Designing a nanobody against ribosomal protein uL23

The target is uL23, a protein of the large ribosomal subunit of Sulfolobus acidocaldarius. The binding site combines a strand near its N-terminus, parts of two helices and its C-terminal tail.

Target sequence: MIIKEFLATEKAVKLIESQNTLTIIVNRNTTKKDIKNEVEKLFSVKVEKINTLITPKGEKKAYVKLKQEYKASDVAHKLGML

Starting binder, a 126-residue nanobody (VHH): EVQLVESGGGLVQPGGSLRLSCAASGFSLGGDNKIHWVRRAPGKGEELVARIILANGDTYYADSVKGRFTISADISKNTAYLQMNSLRVEDTAVYYCARYLRIPLPGGGPVLRIHWGQGTLVTVSS

The predicted pose of the binder on its target:
Amino acid sequence: MIIKEFLATEKAVKLIESQNTLTIIVNRNTTKKDIKNEVEKLFSVKVEKINTLITPKGEKKAYVKLKQEYKASDVAHKLGML
Amino acid sequence: EVQLVESGGGLVQPGGSLRLSCAASGFSLGGDNKIHWVRRAPGKGEELVARIILANGDTYYADSVKGRFTISADISKNTAYLQMNSLRVEDTAVYYCARYLRIPLPGGGPVLRIHWGQGTLVTVSS
Repeated sequence: MIIKEFLATEKAVKLIESQNTLTIIVNRNTTKKDIKNEVEKLFSVKVEKINTLITPKGEKKAYVKLKQEYKASDVAHKLGML
Repeated sequence: EVQLVESGGGLVQPGGSLRLSCAASGFSLGGDNKIHWVRRAPGKGEELVARIILANGDTYYADSVKGRFTISADISKNTAYLQMNSLRVEDTAVYYCARYLRIPLPGGGPVLRIHWGQGTLVTVSS
């Protein structure tokens, strides 16, 4: 399993609502292809795009935008995030 | 050390039943914990099957299992369960238990952190 955390900060929640985007933490070695495959399969969604950066702690933060047919808020509900 | 150990998997005929167990150690089940059952089948990938929020007992089920599967927990045994009834060949998978915990972090949090079990195999076939 490649996903370590989902961020639930105020900014991350706003991205869910306004940008249809989940914010996750994965291992530094994890590729965008791996993240796409994991998220699409785990939640039965399609990903539009992924942007990544390396945090100061050396982890990879990913912004995962879902295709418009899918709502990131529904994924957050499935996780019990809110 | 936080550990989740799944058990109760096996071979069962279509229409049969199994109960999976997720024994927790290193933390007390209940409170802010959320327990998820996720299954991984070859060719289908991972699917969130069911989730329980221990604080209030709220449950979620994937449409593929509604009416057939029931998630529960017994806090006195520190164990979560997945009762699987009316099993179908399509339910064949490795079933994982996962703990999701909301952790407030200064400057970066809160986050929803995940601890995974090792999985138990369920095979549904004639």

Residues are numbered sequentially along each chain, not by an antibody scheme. Every structure and effect described here is predicted, and none rests on a binding measurement.

At the start, the binder's CDR3 loop runs along target residues K4 to T9, pairing backbone to backbone. CDR1 and CDR2 meet target K78 to G80, while the framework rests against target M1, L42 and K78. Each variant is made from, and compared with, the best design so far.

1. Binder I53 grazes target G80, P110 packs and pairs backbones with target A8 and T9, and R113 forms a salt bridge with target E5. Is predicted binding gained or reduced with I53T, P110Y and R113K? Gained, slightly, and all three are carried forward. Y110 lets go of T9 but holds A8 and reaches target M81, packing against it and hydrogen-bonding to its backbone. K113 keeps the salt bridge, T53 has no steady contact, and binder H36 loses its hydrogen bond to target L79. The tyrosine's reach may help, though its effect is not isolated.

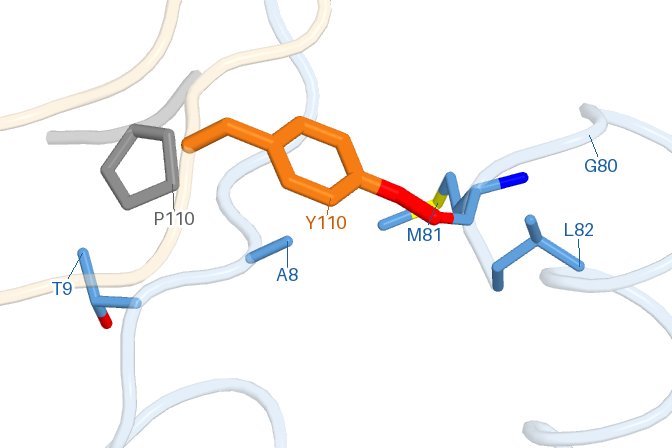
P110Y beside target A8, T9, G80, M81 and L82, with the old side chain gray, the new one orange and target residues blue. Only one of the repeated predictions is pictured each time, with dashes for its possible hydrogen bonds; a bond that most other predictions lack is treated as absent in the text.

2. Binder K34 rests on target G80, while L112 pairs backbones with target F6 and nestles among F6, L79 and M81. Do K34Y and L112R hurt or help modelled binding? They hurt greatly and are dropped. The binder cannot be placed reliably, so its new contacts are unknown. A charged arginine in that hydrophobic patch is a plausible cause, but K34Y may contribute.

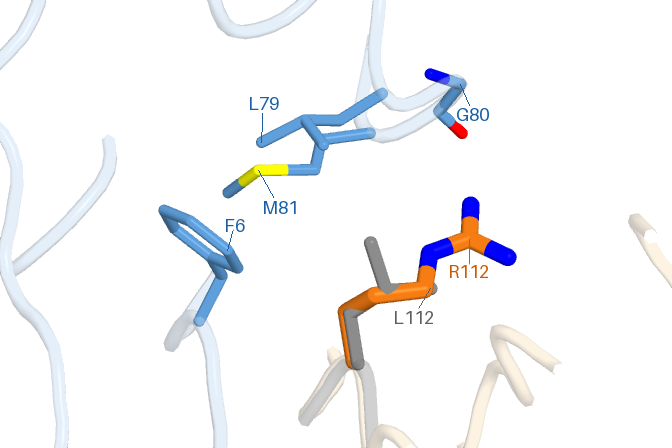
L112R with target F6, L79, G80 and M81.

3. Binder V111 touches target L7, L112 occupies the hydrophobic patch, and K113 pairs with target E5. Should V111H, L112K and K113I go into the affinity-maturation round? No; they are predicted to undermine binding severely. No trustworthy arrangement emerges. Position 112 again receives a charge, and isoleucine cannot form a salt bridge, but the mutations' effects cannot be separated.

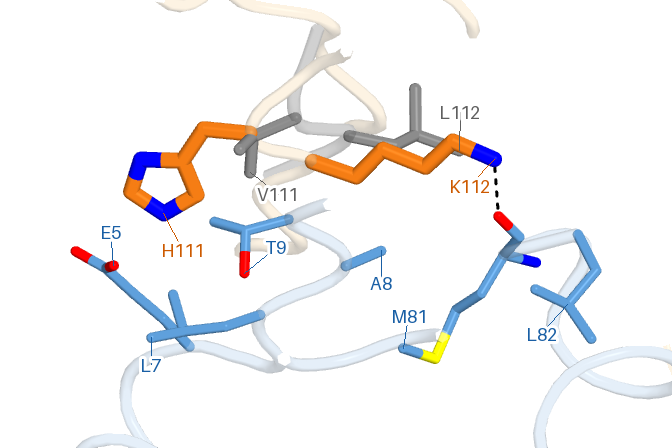
L112K and V111H near target E5, L7, A8, T9, M81 and L82, with the earlier binder overlaid on the new pose.

4. Binder K34 contacts target G80, V111 contacts target L7, and I114 lies against target I3, K4 and F6, pairing backbones with K4. Which better describes the K34I, V111R, I114Q variant: a stronger predicted binder than the best design so far, or a weaker one? A slightly weaker one, so it is set aside. I34 still touches G80. R111 gains salt bridges to target E5 and E59 but sits near the like-charged target K57. Q114 hydrogen-bonds to the I3 and K4 backbones yet leaves F6, and binder Y100 parts from target L79. Lost hydrophobic packing may outweigh the polar gains.

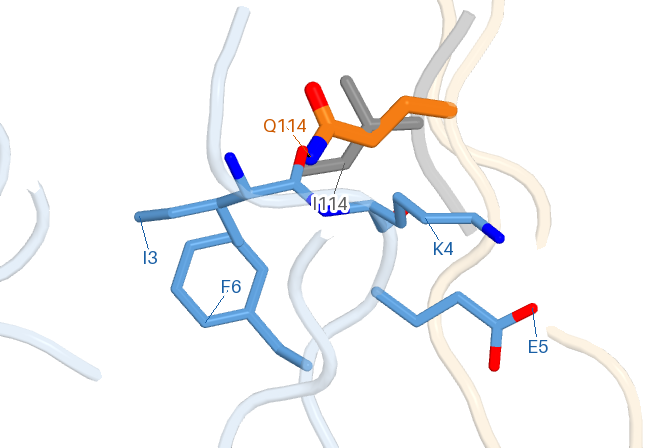
I114Q with target I3, K4, E5 and F6.

5. Binder D58 has no steady partner, while V111 and I114 lie along the target strand. Good or bad for predicted binding: D58N, V111P and I114V? Neither, and the best design so far stands. P111 only skims target E5 to L7, but V114 retains target F6 and the backbone bond to K4. Binder R40 gains a salt bridge to target E38, while Y110 loses its packing on target M81. Valine seems a tolerable substitute, and the other shifts may cancel.

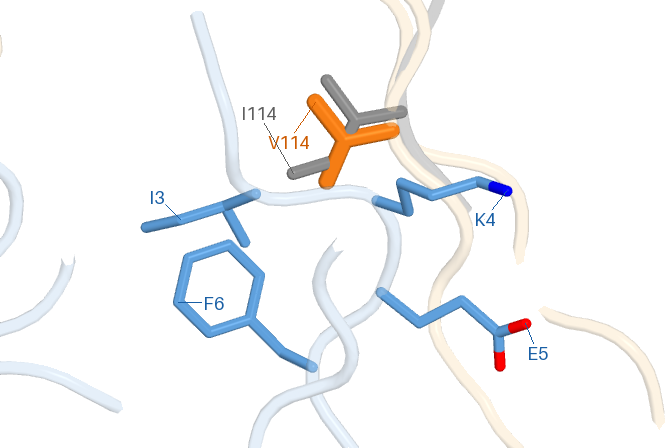
I114V with target I3, K4, E5 and F6.

6. Binder Y100 presses on target F6 and L79, and I114 also covers F6. Is computed binding gained or reduced with Y100I and I114E? Reduced, by a large margin, and neither is kept. The complex has no dependable geometry. Removing an aromatic ring while adding a charge probably spoils the nonpolar cover over F6.

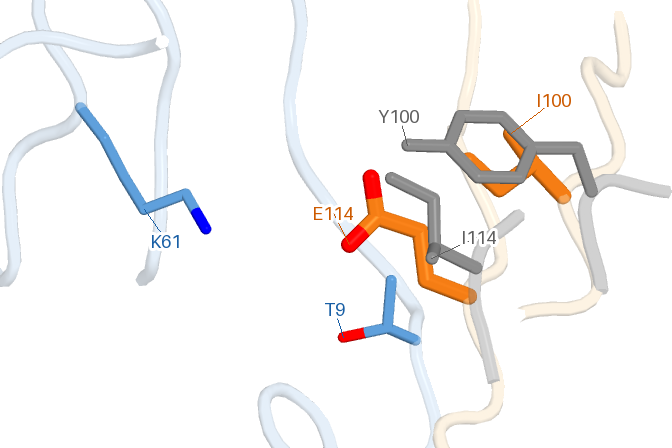
I114E and Y100I with target T9 and K61, the earlier binder overlaid on the new pose.

7. Binder R51 hydrogen-bonds to the backbone of target K78, L105 brushes target T9, and I114 sits against target I3, K4 and F6. Do R51W, L105H and I114Y hurt or help expected binding? They hurt, and are discarded. The binder's placement is too uncertain to explain why. Losing the arginine's hydrogen bond or crowding the interface with rings could be responsible.

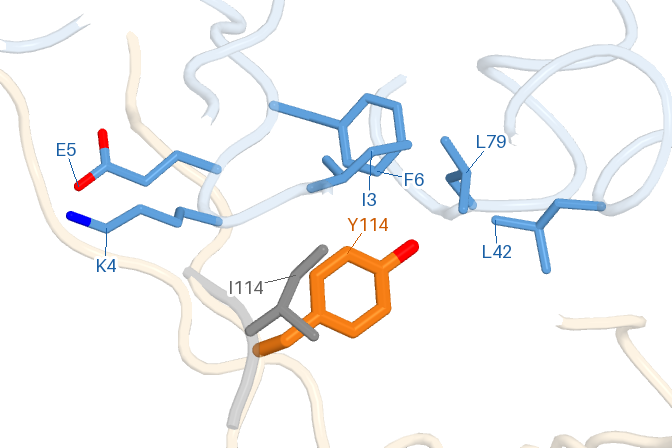
I114Y with target I3, K4, E5, F6, L42 and L79.

8. Binder V111 leans on target L7. Should V111M alone go into the affinity-maturation round? No; it is predicted to weaken binding. M111 lies against target E5 instead of L7, and binder Y110 regains a backbone bond to target T9 but stops packing against target M81. Short, branched valine favors strand geometry and may fit beside L7 better than flexible methionine.

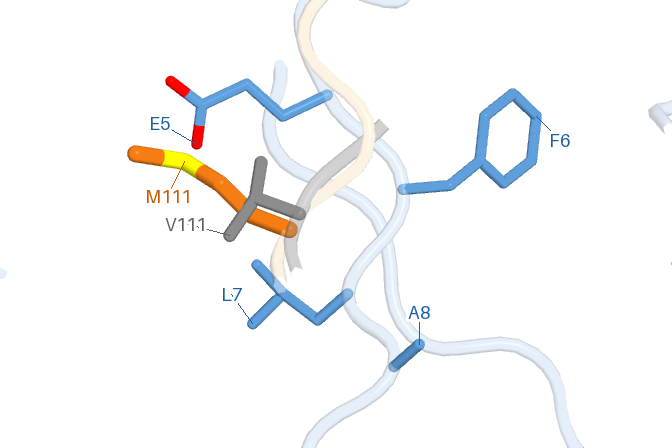
V111M with target E5, F6, L7 and A8.

9. Binder K34, in CDR1, touches target G80 without a hydrogen bond. Which better describes the K34R variant: a stronger predicted binder or a weaker one? A stronger one, and it becomes the best design so far. R34 keeps the contact and adds a hydrogen bond to the G80 backbone. Binder L48 also settles against target F43 and K78, and binder R51 against G80. Arginine's long reach and hydrogen-donating tip probably suit the tail's exposed backbone.

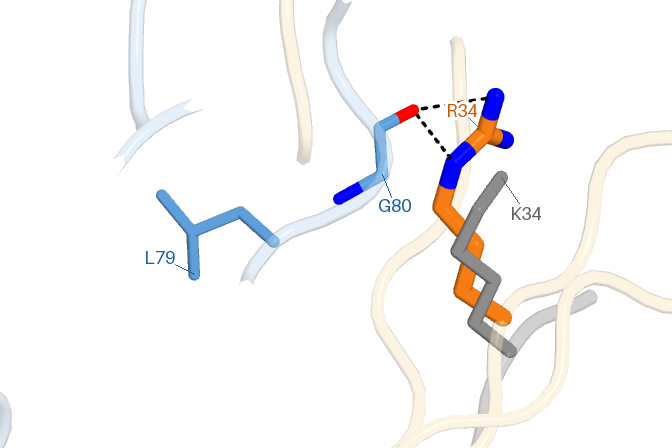
K34R with target L79 and G80.

10. Binder T53 now grazes target G80, and K113 makes only faint contact with target K4 and E5. Good or bad for modelled binding: T53V and K113Q? Good, and both are carried forward. V53 still just brushes G80, while Q113 packs against E5. Neutral glutamine may fit better than a lysine that has lost its salt bridge, although valine could share the credit.

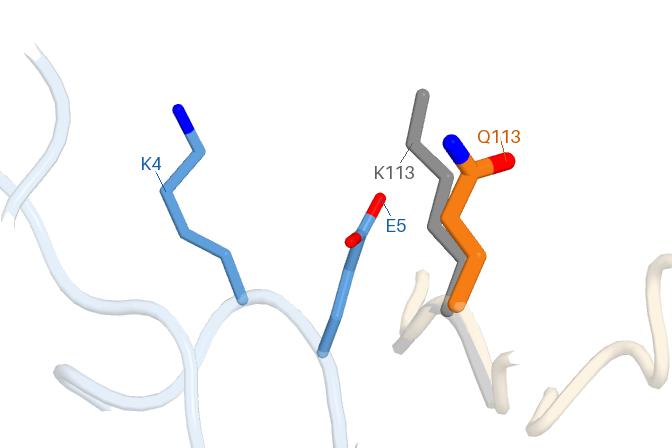
K113Q with target K4 and E5.

11. Binder R51 hydrogen-bonds to the backbones of target H77 and K78 and rests on L79 and G80; binder Q113 touches target E5. Is predicted binding gained or reduced with R51D and Q113E? Sharply reduced, so both are rejected. D51 scarcely reaches K78, and E113 places a negative charge beside E5. Binder R34 and H36 also lose their hydrogen bonds to the target. Aspartate's inability to donate hydrogen bonds and repulsion at E5 are both likely causes.

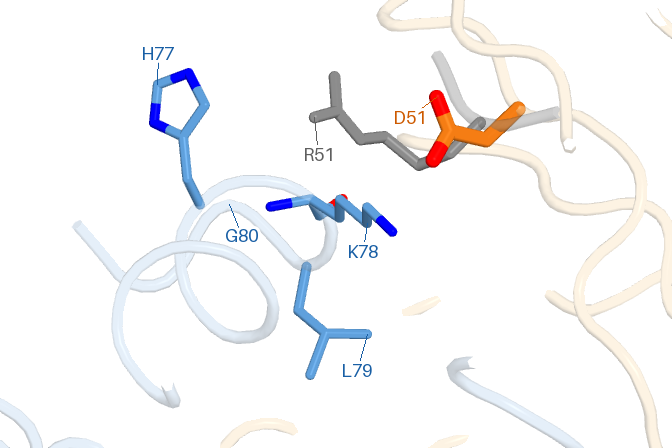
R51D with target H77, K78, L79 and G80.

12. Binder Y100, in CDR3, spans target F6 and L79. Does Y100R hurt or help computed binding? It hurts badly, and tyrosine stays. R100 hydrogen-bonds to the backbones of target L79, G80 and L82 but abandons F6, while binder H36 loses hold of L79. New polar bonds apparently cannot replace an aromatic ring on this hydrophobic surface.

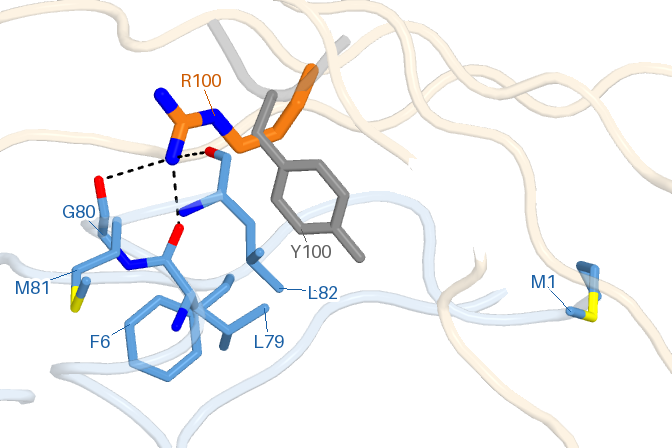
Y100R with target M1, F6 and L79 to L82.

13. Binder R34 packs against target G80 and bonds to its backbone. Should R34Y go into the affinity-maturation round? No; it is expected to undermine binding. Y34 makes the same kinds of contact, so these alone do not explain the result. The ring may disturb its neighbors, since binder H36 loses its hydrogen bond to target L79 and binder R51 its packing on L79 and G80.

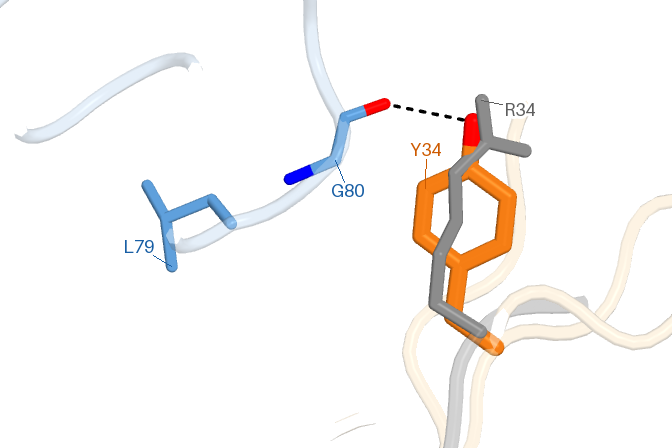
R34Y with target L79 and G80.

14. Binder G30 and D58 make no lasting target contact, and V111 sits against target L7. Which better describes the G30S, D58S, V111S variant: a stronger predicted binder or a weaker one? A slightly weaker one, and it is not kept. S111 trades L7 for a hydrogen bond to target E5, the other new serines stay unengaged, and binder R34 loses its packing on target G80. The polar bond probably falls short of repaying the lost packing.

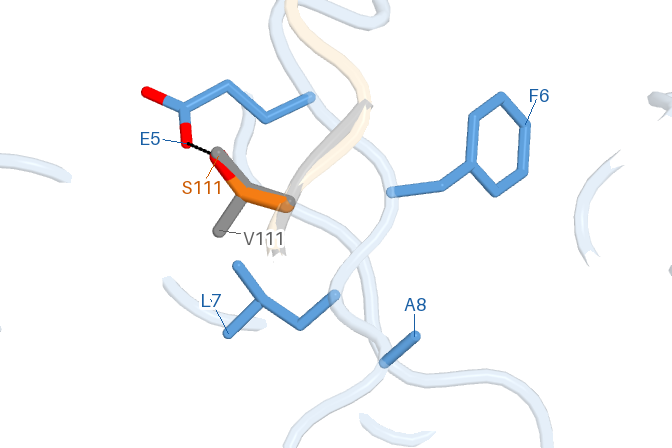
V111S with target E5, F6, L7 and A8.

15. Binder R34 reaches the backbone of target G80. Good or bad for predicted binding: R34T? Very bad, and arginine is retained. No convincing bound structure results. Threonine is probably too short to hold the tail, though no contacts are available to confirm this.

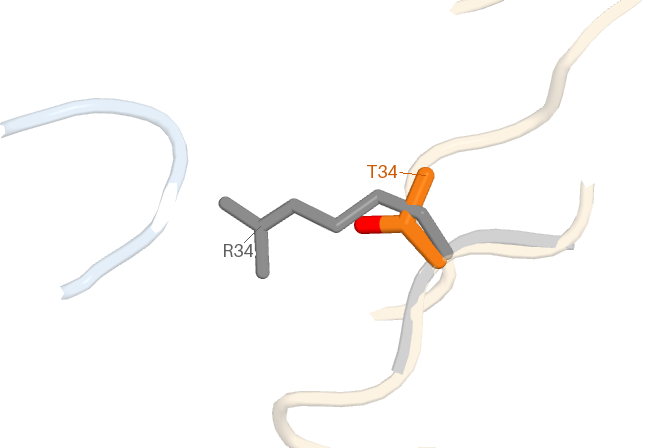
R34T, with the earlier binder overlaid on the new pose.

The best design overall is variant 10, which differs from the start by K34R, I53V, P110Y and R113Q. It is predicted to bind far better than the starting nanobody, with moderate confidence in the modelled interface.

Final sequence: EVQLVESGGGLVQPGGSLRLSCAASGFSLGGDNRIHWVRRAPGKGEELVARIVLANGDTYYADSVKGRFTISADISKNTAYLQMNSLRVEDTAVYYCARYLRIPLPGGGYVLQIHWGQGTLVTVSS

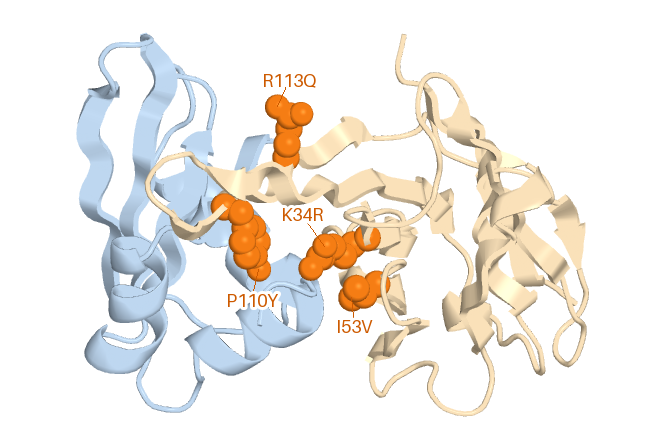
The whole final complex, with the target pale blue, the binder pale orange and side chains that differ from the start as orange spheres.

The predictions favor a binder whose CDR3 pairs with the target strand through the backbones of positions 110, 112 and 114 and covers the adjoining hydrophobic surface. That means tyrosine at 100 over target F6 and L79, valine at 111 beside target L7, and, on evidence from combined mutations, leucine at 112 and isoleucine or valine at 114. Binder Y110, reaching target M81, and neutral Q113, beside target E5, both belong to improved variants, though neither is tested alone.

At the target's C-terminal end, the predictions favor long hydrogen-bond donors: arginines at binder positions 34 and 51, directed at the backbone of target H77, K78 and G80. They disfavor threonine or tyrosine in place of binder R34, and variants with charges at 100, 112 or 114 or acids at 51 and 113. Trading hydrophobic packing for extra polar contacts brings no predicted gain in these variants.